# Antibody Fv design against a Vibrio carrier domain protein

The target is a carrier domain-containing protein from Vibrio, and the sequence used may be one domain of it.

Target sequence: MNIEQFIIDKLCIDKSEINERKLTRFFDEIDSFAFIDLIAQVENQFNIFVDLMDITFDQKASVNEVIEWFTQYAEN

Starting Fv: VH: EVKLVESGGGLVQPGGSLRLACATSGFTFSDYYMSWVRQPPGKALEWLGFIRNKANSYTTEYSASVKGRFTISRDNSQSSLYLQMNTLRAEDSATYYCARVGDGYSFYFDYWGQGTLVTVSA VL: DIVMTQSPSSLAVSAGEKVTMNCKSSQSLYFAPLNKNLLAWYQQKPGQSPKLLIYWASTRASGVPDRFTGSGSGTDFALTISSVQAEDLAVYYCKQDVRGITFGGGTKLEIK

Modelled complex:
Amino acid sequence: MNIEQFIIDKLCIDKSEINERKLTRFFDEIDSFAFIDLIAQVENQFNIFVDLMDITFDQKASVNEVIEWFTQYAEN
Amino acid sequence: EVKLVESGGGLVQPGGSLRLACATSGFTFSDYYMSWVRQPPGKALEWLGFIRNKANSYTTEYSASVKGRFTISRDNSQSSLYLQMNTLRAEDSATYYCARVGDGYSFYFDYWGQGTLVTVSA
Amino acid sequence: DIVMTQSPSSLAVSAGEKVTMNCKSSQSLYFAPLNKNLLAWYQQKPGQSPKLLIYWASTRASGVPDRFTGSGSGTDFALTISSVQAEDLAVYYCKQDVRGITFGGGTKLEIK
Repeated sequence: MNIEQFIIDKLCIDKSEINERKLTRFFDEIDSFAFIDLIAQVENQFNIFVDLMDITFDQKASVNEVIEWFTQYAEN
Repeated sequence: EVKLVESGGGLVQPGGSLRLACATSGFTFSDYYMSWVRQPPGKALEWLGFIRNKANSYTTEYSASVKGRFTISRDNSQSSLYLQMNTLRAEDSATYYCARVGDGYSFYFDYWGQGTLVTVSA
Repeated sequence: DIVMTQSPSSLAVSAGEKVTMNCKSSQSLYFAPLNKNLLAWYQQKPGQSPKLLIYWASTRASGVPDRFTGSGSGTDFALTISSVQAEDLAVYYCKQDVRGITFGGGTKLEIK
């Protein structure tokens, strides 16, 4: 399972709604504790460390922008 | 005026159970996350868990130290928060506080109750 | 897990003096989505419950006097009381909420 599919699964996004949900703001539907928990799950699943100082998006980021950030981060 | 009042503390034997309550008033209870924090006598504060608001379906999170033994719940019709503590150990002896979370982006505790003492001793 | 270390463990000062106490975290507390350091300070007077003083490292909670100032970023934070008053006798705790929720061990402030 690649990192994008893993994140989509953890966000519980219905398959029929993926494209629409990717355009919504990420932090409108998830709090900081849930976001950090997602980071911990990604770290564990893909055996990486996420330095929060490397995050380049803010509270206005779309779901798609967050997913893309994780995808690029894990490939580096 | 925001008020939080804990009750239900007392003396209990190891392996026992106890249910704490936190009666709230002065705010729209269902709009807020609520948390439990404890403090052993003469020691530092320890976060135990929180329960989310209505918009986040009242889901819960727990610290590793109590996960599986403690359960947080709320009764929004009574504006009350609860902590069910099972399989109590001596190290669970503490003053237990309920607290309100200030906003949903980060987790600072803007109002606290007076605390209720739990003593676990053989 | 993020370890929170407070120093000194205790201190005593005269009323009117300036006090600075420190809180150090084992990892950065900066949370880029909020552009904030997720560090709070709590005051606990003898026999009382904790009271929120500062959140987001430097934002004063409602009703907290101007003499209380939070500062710092990343891993190093400080609480400064510019002119200590008798009612400031308390233990002061820092707390992070970047990864889990963890309090420091506290700094006990006494007034001579």

The site combines helical residues, including Ser32, Phe33, Phe35, Ile36 and Met53, with loop residues such as Asp31, Ile55, Phe57 and Gln59. Numbering is sequential along each chain. Antibody residues are labelled VH or VL, and unlabelled residue numbers belong to the target.

All structures and binding effects are computed predictions, with no experimental measurements behind them. Each trial mutates the reference, the best design so far, and is compared with it.

## 1. VL A32I

VL Ala32, in CDR-L1, touches Ile55. Isoleucine here is predicted to strengthen binding and is carried forward. It keeps that contact and also reaches Met53, so the larger side chain probably covers more of this hydrophobic patch.

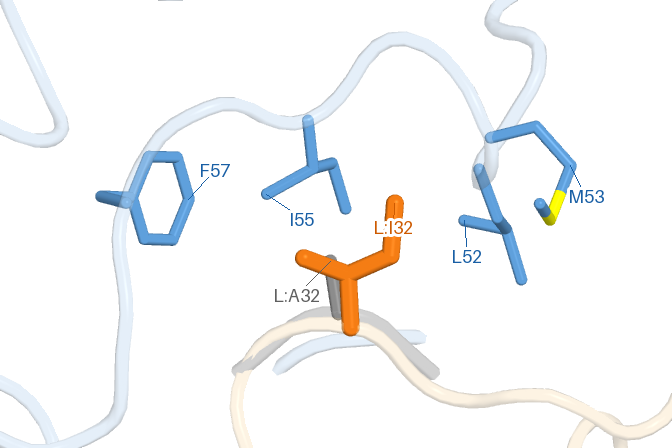
VL A32I near Met53 and Ile55, with the old side chain gray, the new one orange and target residues blue. The close-ups each come from a single predicted structure, whose polar contacts are dashed; the text goes by what most predictions agree on, which may be fewer bonds.

## 2. VL P33L

VL Pro33, in CDR-L1, lies against Phe27, Ile55 and Phe57 and forms a backbone hydrogen bond with Gln59. The mutant ranks worse. Leucine retains these partners and adds Phe35 and Asp58, but contacts disappear elsewhere: VH Phe107 with Asp31, VL Phe31 with Phe35, and VL Ile32 with Met53. Proline's rigid ring may hold the loop in a shape that suits its neighbours.

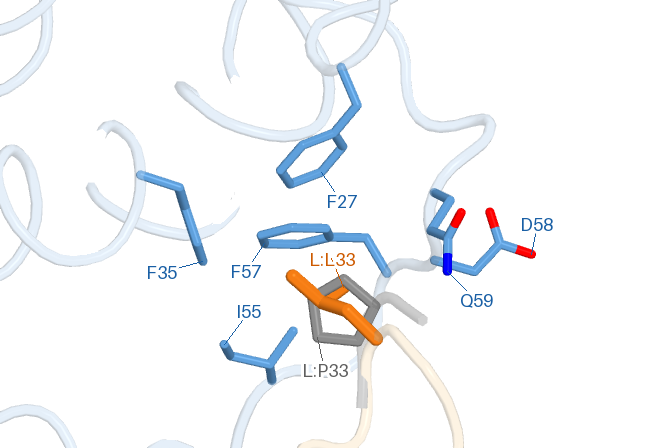
VL P33L among Phe27, Phe35, Ile55, Phe57, Asp58 and Gln59.

## 3. VH F107T

VH Phe107, in CDR-H3, contacts Asp31 and Phe33. With threonine, predicted binding is greatly reduced. Only the Phe33 contact remains, suggesting that a small polar side chain cannot fill the space of the ring.

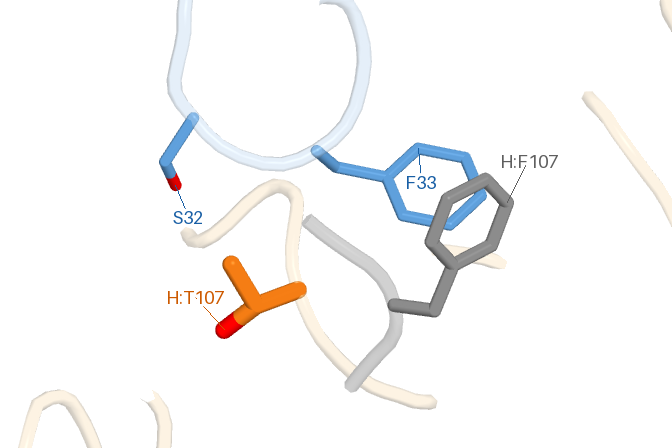
VH F107T near Ser32 and Phe33, with the old binder laid onto the new pose.

## 4. VL F31Y

VL Phe31, in CDR-L1, rests against Ser32, Phe35 and Ile36. Adding a hydroxyl is predicted to weaken binding. Tyrosine keeps Ser32 and Phe35 but loses Ile36, perhaps because the polar tip sits poorly in these largely nonpolar surroundings.

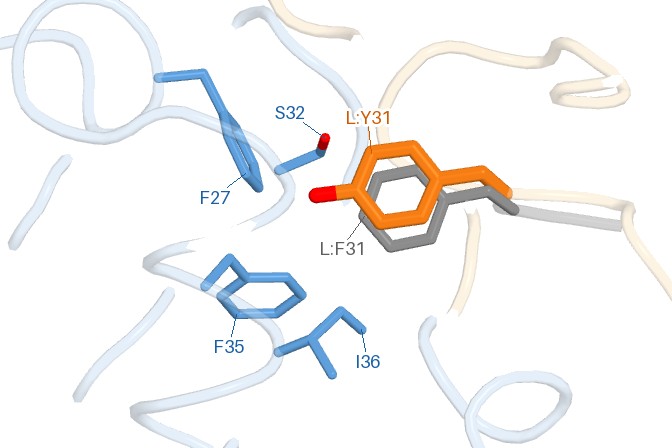
VL F31Y beside Phe27, Ser32, Phe35 and Ile36.

## 5. VL I32S

VL Ile32 spans Met53 and Ile55. The serine variant ranks worse. It exchanges that packing for a hydrogen bond to the Ile55 backbone, which apparently does not repay the lost hydrophobic contact.

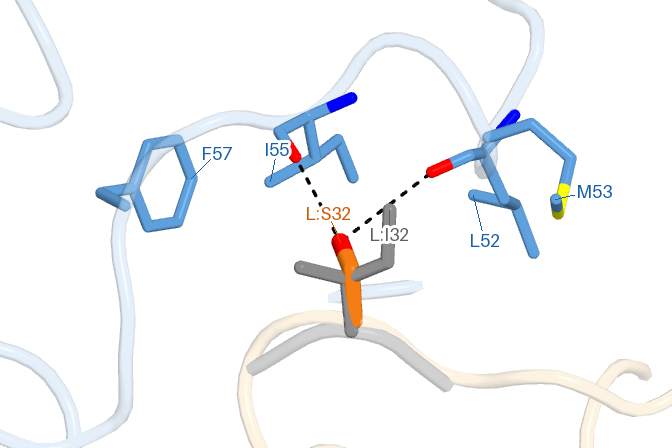
VL I32S with Leu52, Met53, Ile55 and Phe57.

## 6. VH F50Y

VH Phe50, in CDR-H2, meets the ring of Phe33. Tyrosine is predicted to be very harmful. The variant cannot be placed reliably on the target, so its contacts offer no explanation. One possibility is that the hydroxyl has no room beside Phe33.

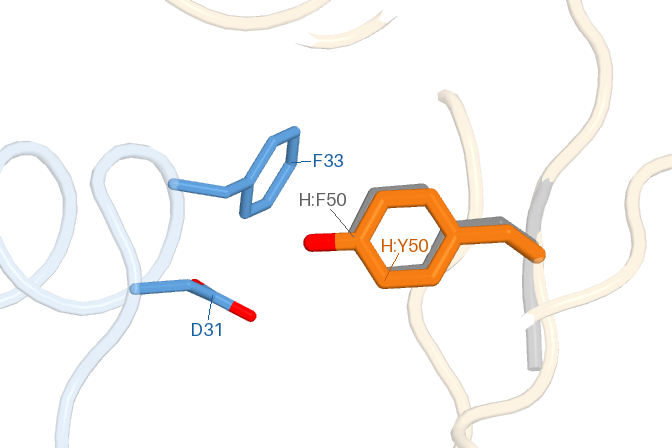
VH F50Y near Asp31 and Phe33, with the variant laid onto the earlier design's pose.

## 7. VH F50L

Leucine now replaces VH Phe50 next to Phe33. This design ranks far worse. Leucine still touches Phe33, but VL Tyr30 loses Met53 and VL Phe31 loses Ile36. Taken with the tyrosine result, this suggests that the position needs phenylalanine's particular shape as well as its hydrophobicity.

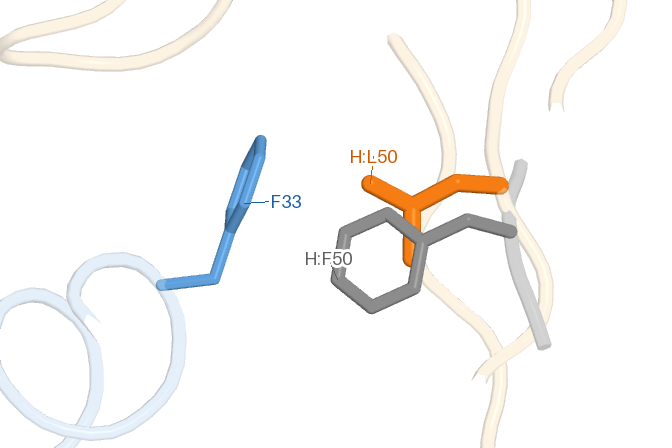
VH F50L next to Phe33.

## 8. VH Y105T

VH Tyr105, in CDR-H3, makes a backbone hydrogen bond to Ser32. Predicted binding is improved with threonine, and this design becomes the reference. The hydrogen bond persists, so it does not need the aromatic ring. The contacts do not explain the gain.

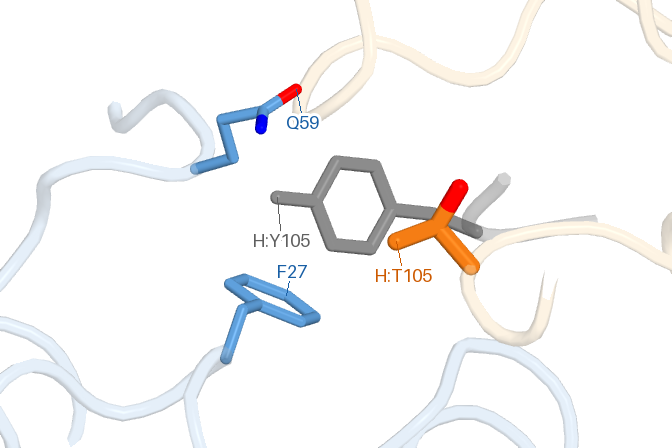
VH Y105T with Phe27 and Gln59.

## 9. VL F31Q

This mutation puts an amide in place of the VL Phe31 ring, which contacts Ser32, Phe35 and Ile36. It is predicted to weaken binding sharply. Glutamine only grazes Ile36, and VL Ile32 loses Ile55. New contacts of VL Pro33 with Asp58 and VL Arg99 with Ile36 seem unable to make up for the missing aromatic packing.

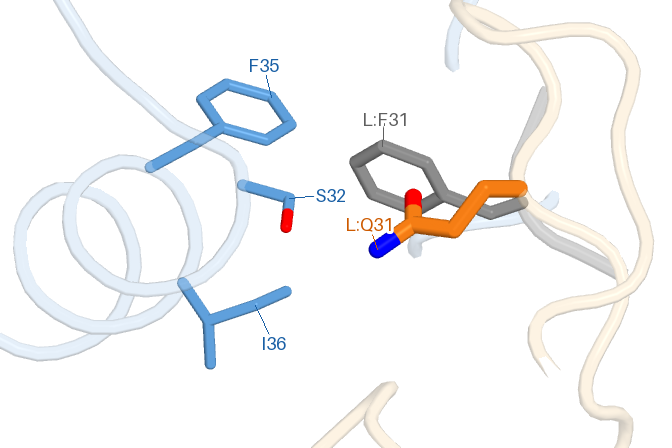
VL F31Q beside Ser32, Phe35 and Ile36.

## 10. VL L39V

VL Leu39, in CDR-L1, has no consistent contact with the target. Shortening it to valine leaves predicted binding essentially unchanged, and the reference keeps leucine. Valine makes no lasting contact either, which probably explains the lack of effect.

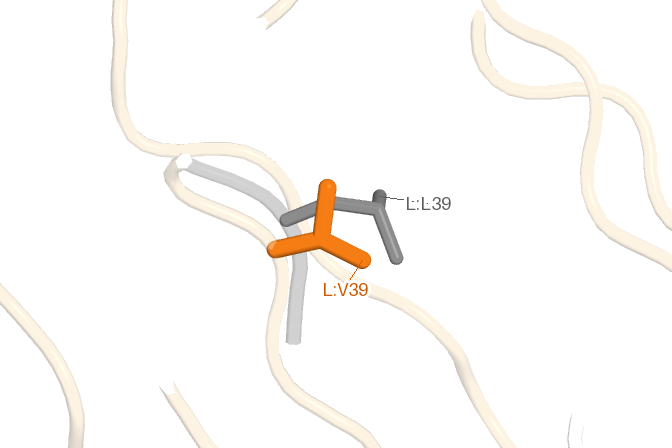
VL L39V, with no target residue close enough to be drawn.

## 11. VL I32L

VL Ile32, in contact with Met53 and Ile55, is changed to its isomer. The result ranks far worse. Leucine leaves both partners and meets Thr56 and Phe57 instead. The two side chains are similar in size and hydrophobicity, so the position of the branch likely decides the fit.

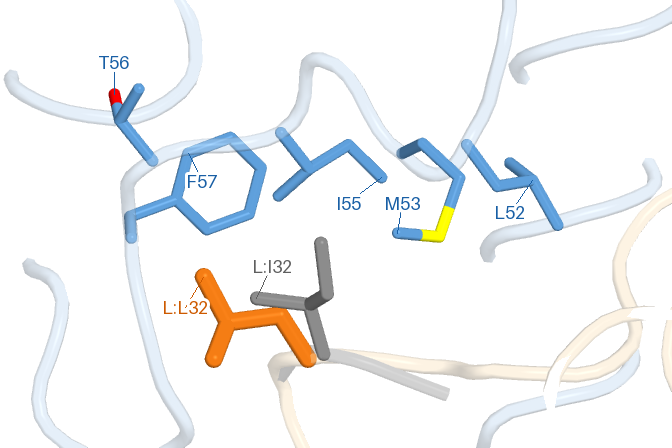
VL I32L near Met53, Ile55, Thr56 and Phe57.

## 12. VL V98L

VL Val98, in CDR-L3, makes only marginal contact with Ile36 and Leu52. The mutation is predicted to be helpful and joins the reference. Leucine settles against Leu52, its extra length presumably closing a gap between nonpolar surfaces.

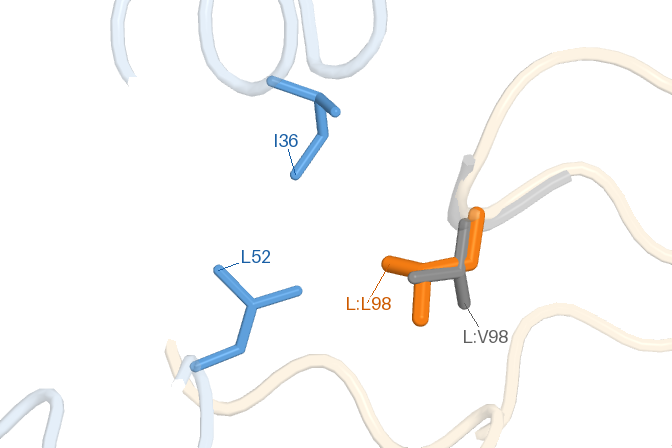
VL V98L with Ile36 and Leu52.

## 13. VL I32S

Serine is tried again, now with VH Y105T and VL V98L present, while VL Ile32 still touches Met53 and Ile55. Predicted binding is reduced. As in trial 5, a hydrogen bond to the Ile55 backbone replaces the packing, so the apparent preference for hydrophobic contact holds in both backgrounds.

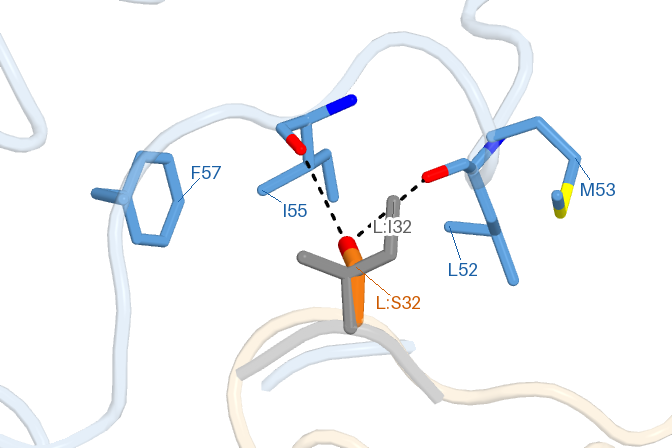
VL I32S near Leu52, Met53, Ile55 and Phe57.

## 14. VH F107R

VH Phe107, which lies against Asp31 and Phe33, becomes a positively charged residue. The variant ranks far worse, and its binding geometry is too uncertain to assign contacts. Arginine could in principle pair with Asp31, but both it and threonine point to a need for the nonpolar ring here.

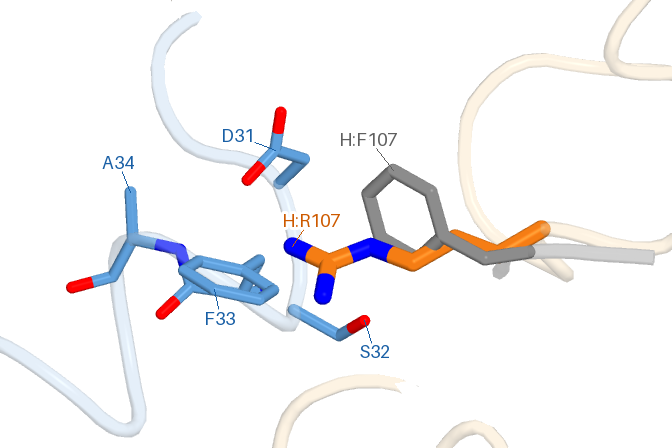
VH F107R near Asp31, Ser32, Phe33 and Ala34, with the variant laid onto the earlier design's pose.

## 15. VL F31L

In the current reference, VL Phe31 contacts Phe27, Ser32 and Phe35. Leucine is predicted to be strongly harmful. It touches Phe35 and Leu52, and the Fv shifts on the target. VH Tyr33 gives up its hydrogen bond and packing with Asp31, making them with Asp37 instead and also touching Phe33, while VH Trp47 loses Phe33. Given the tyrosine and glutamine results, an unsubstituted aromatic ring seems best at seating this loop.

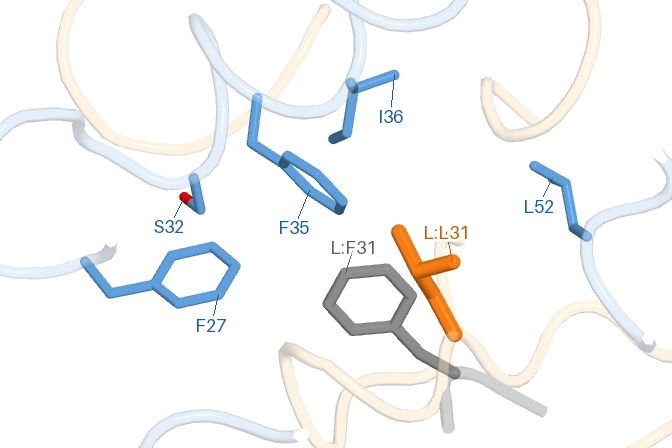
VL F31L among Phe27, Ser32, Phe35, Ile36 and Leu52.

## 16. VH N56K

VH Asn56, in CDR-H2, brushes Glu29. Lysine ranks about the same and is not retained. It makes fuller contact with Glu29, but no salt bridge appears despite the opposite charges. This position may be too peripheral to matter much.

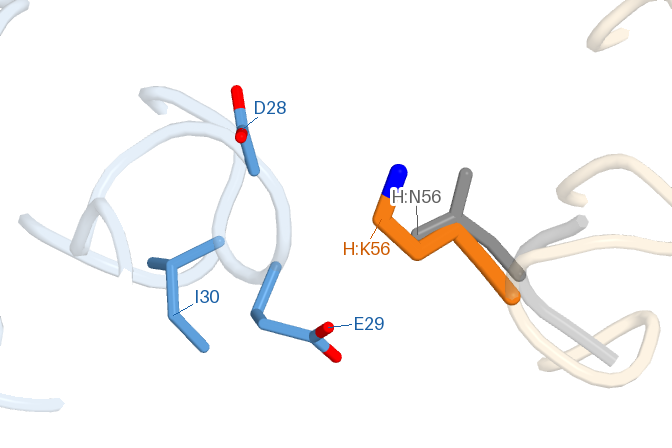
VH N56K beside Asp28, Glu29 and Ile30.

## What the predictions favor

The best design is the one from trial 12, with VH Y105T and VL A32I/V98L. It ranks far better than the starting Fv, and its interface is predicted with confidence.

Final Fv: VH: EVKLVESGGGLVQPGGSLRLACATSGFTFSDYYMSWVRQPPGKALEWLGFIRNKANSYTTEYSASVKGRFTISRDNSQSSLYLQMNTLRAEDSATYYCARVGDGTSFYFDYWGQGTLVTVSA VL: DIVMTQSPSSLAVSAGEKVTMNCKSSQSLYFIPLNKNLLAWYQQKPGQSPKLLIYWASTRASGVPDRFTGSGSGTDFALTISSVQAEDLAVYYCKQDLRGITFGGGTKLEIK

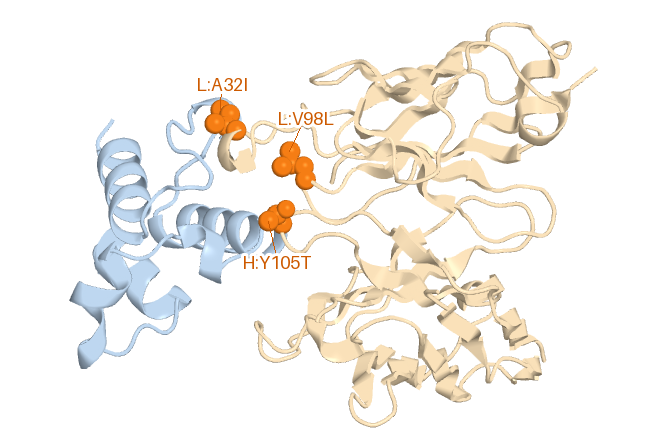
The final complex, with the target pale blue, the Fv pale orange and the side chains that differ from the start as orange spheres.

On the VH side, the predictions favor phenylalanine at both 50 and 107, which surround Phe33 together with framework Trp47 and Glu61. Asp31 takes a hydrogen bond from VH Tyr33 and a salt bridge from VH Arg52, though neither position is tested. VH 105 binds Ser32 through a backbone hydrogen bond and does better as threonine than as tyrosine.

On the VL side, they favor closely fitted hydrophobic side chains: Phe31 against Phe27, Ser32 and Phe35; Ile32 across Met53 and Ile55; Pro33 by Phe27, Ile55 and Phe57; and Leu98 against Leu52. The mutations tried at VL 39 and VH 56 make little difference.

The predictions argue against adding a hydroxyl to VH Phe50 or VL Phe31, putting polar or charged residues in place of the tested hydrophobic contacts, and treating hydrophobic residues as interchangeable. Leucine helps at VL 98 but ranks worse at VH 50 and at VL 31, 32 and 33.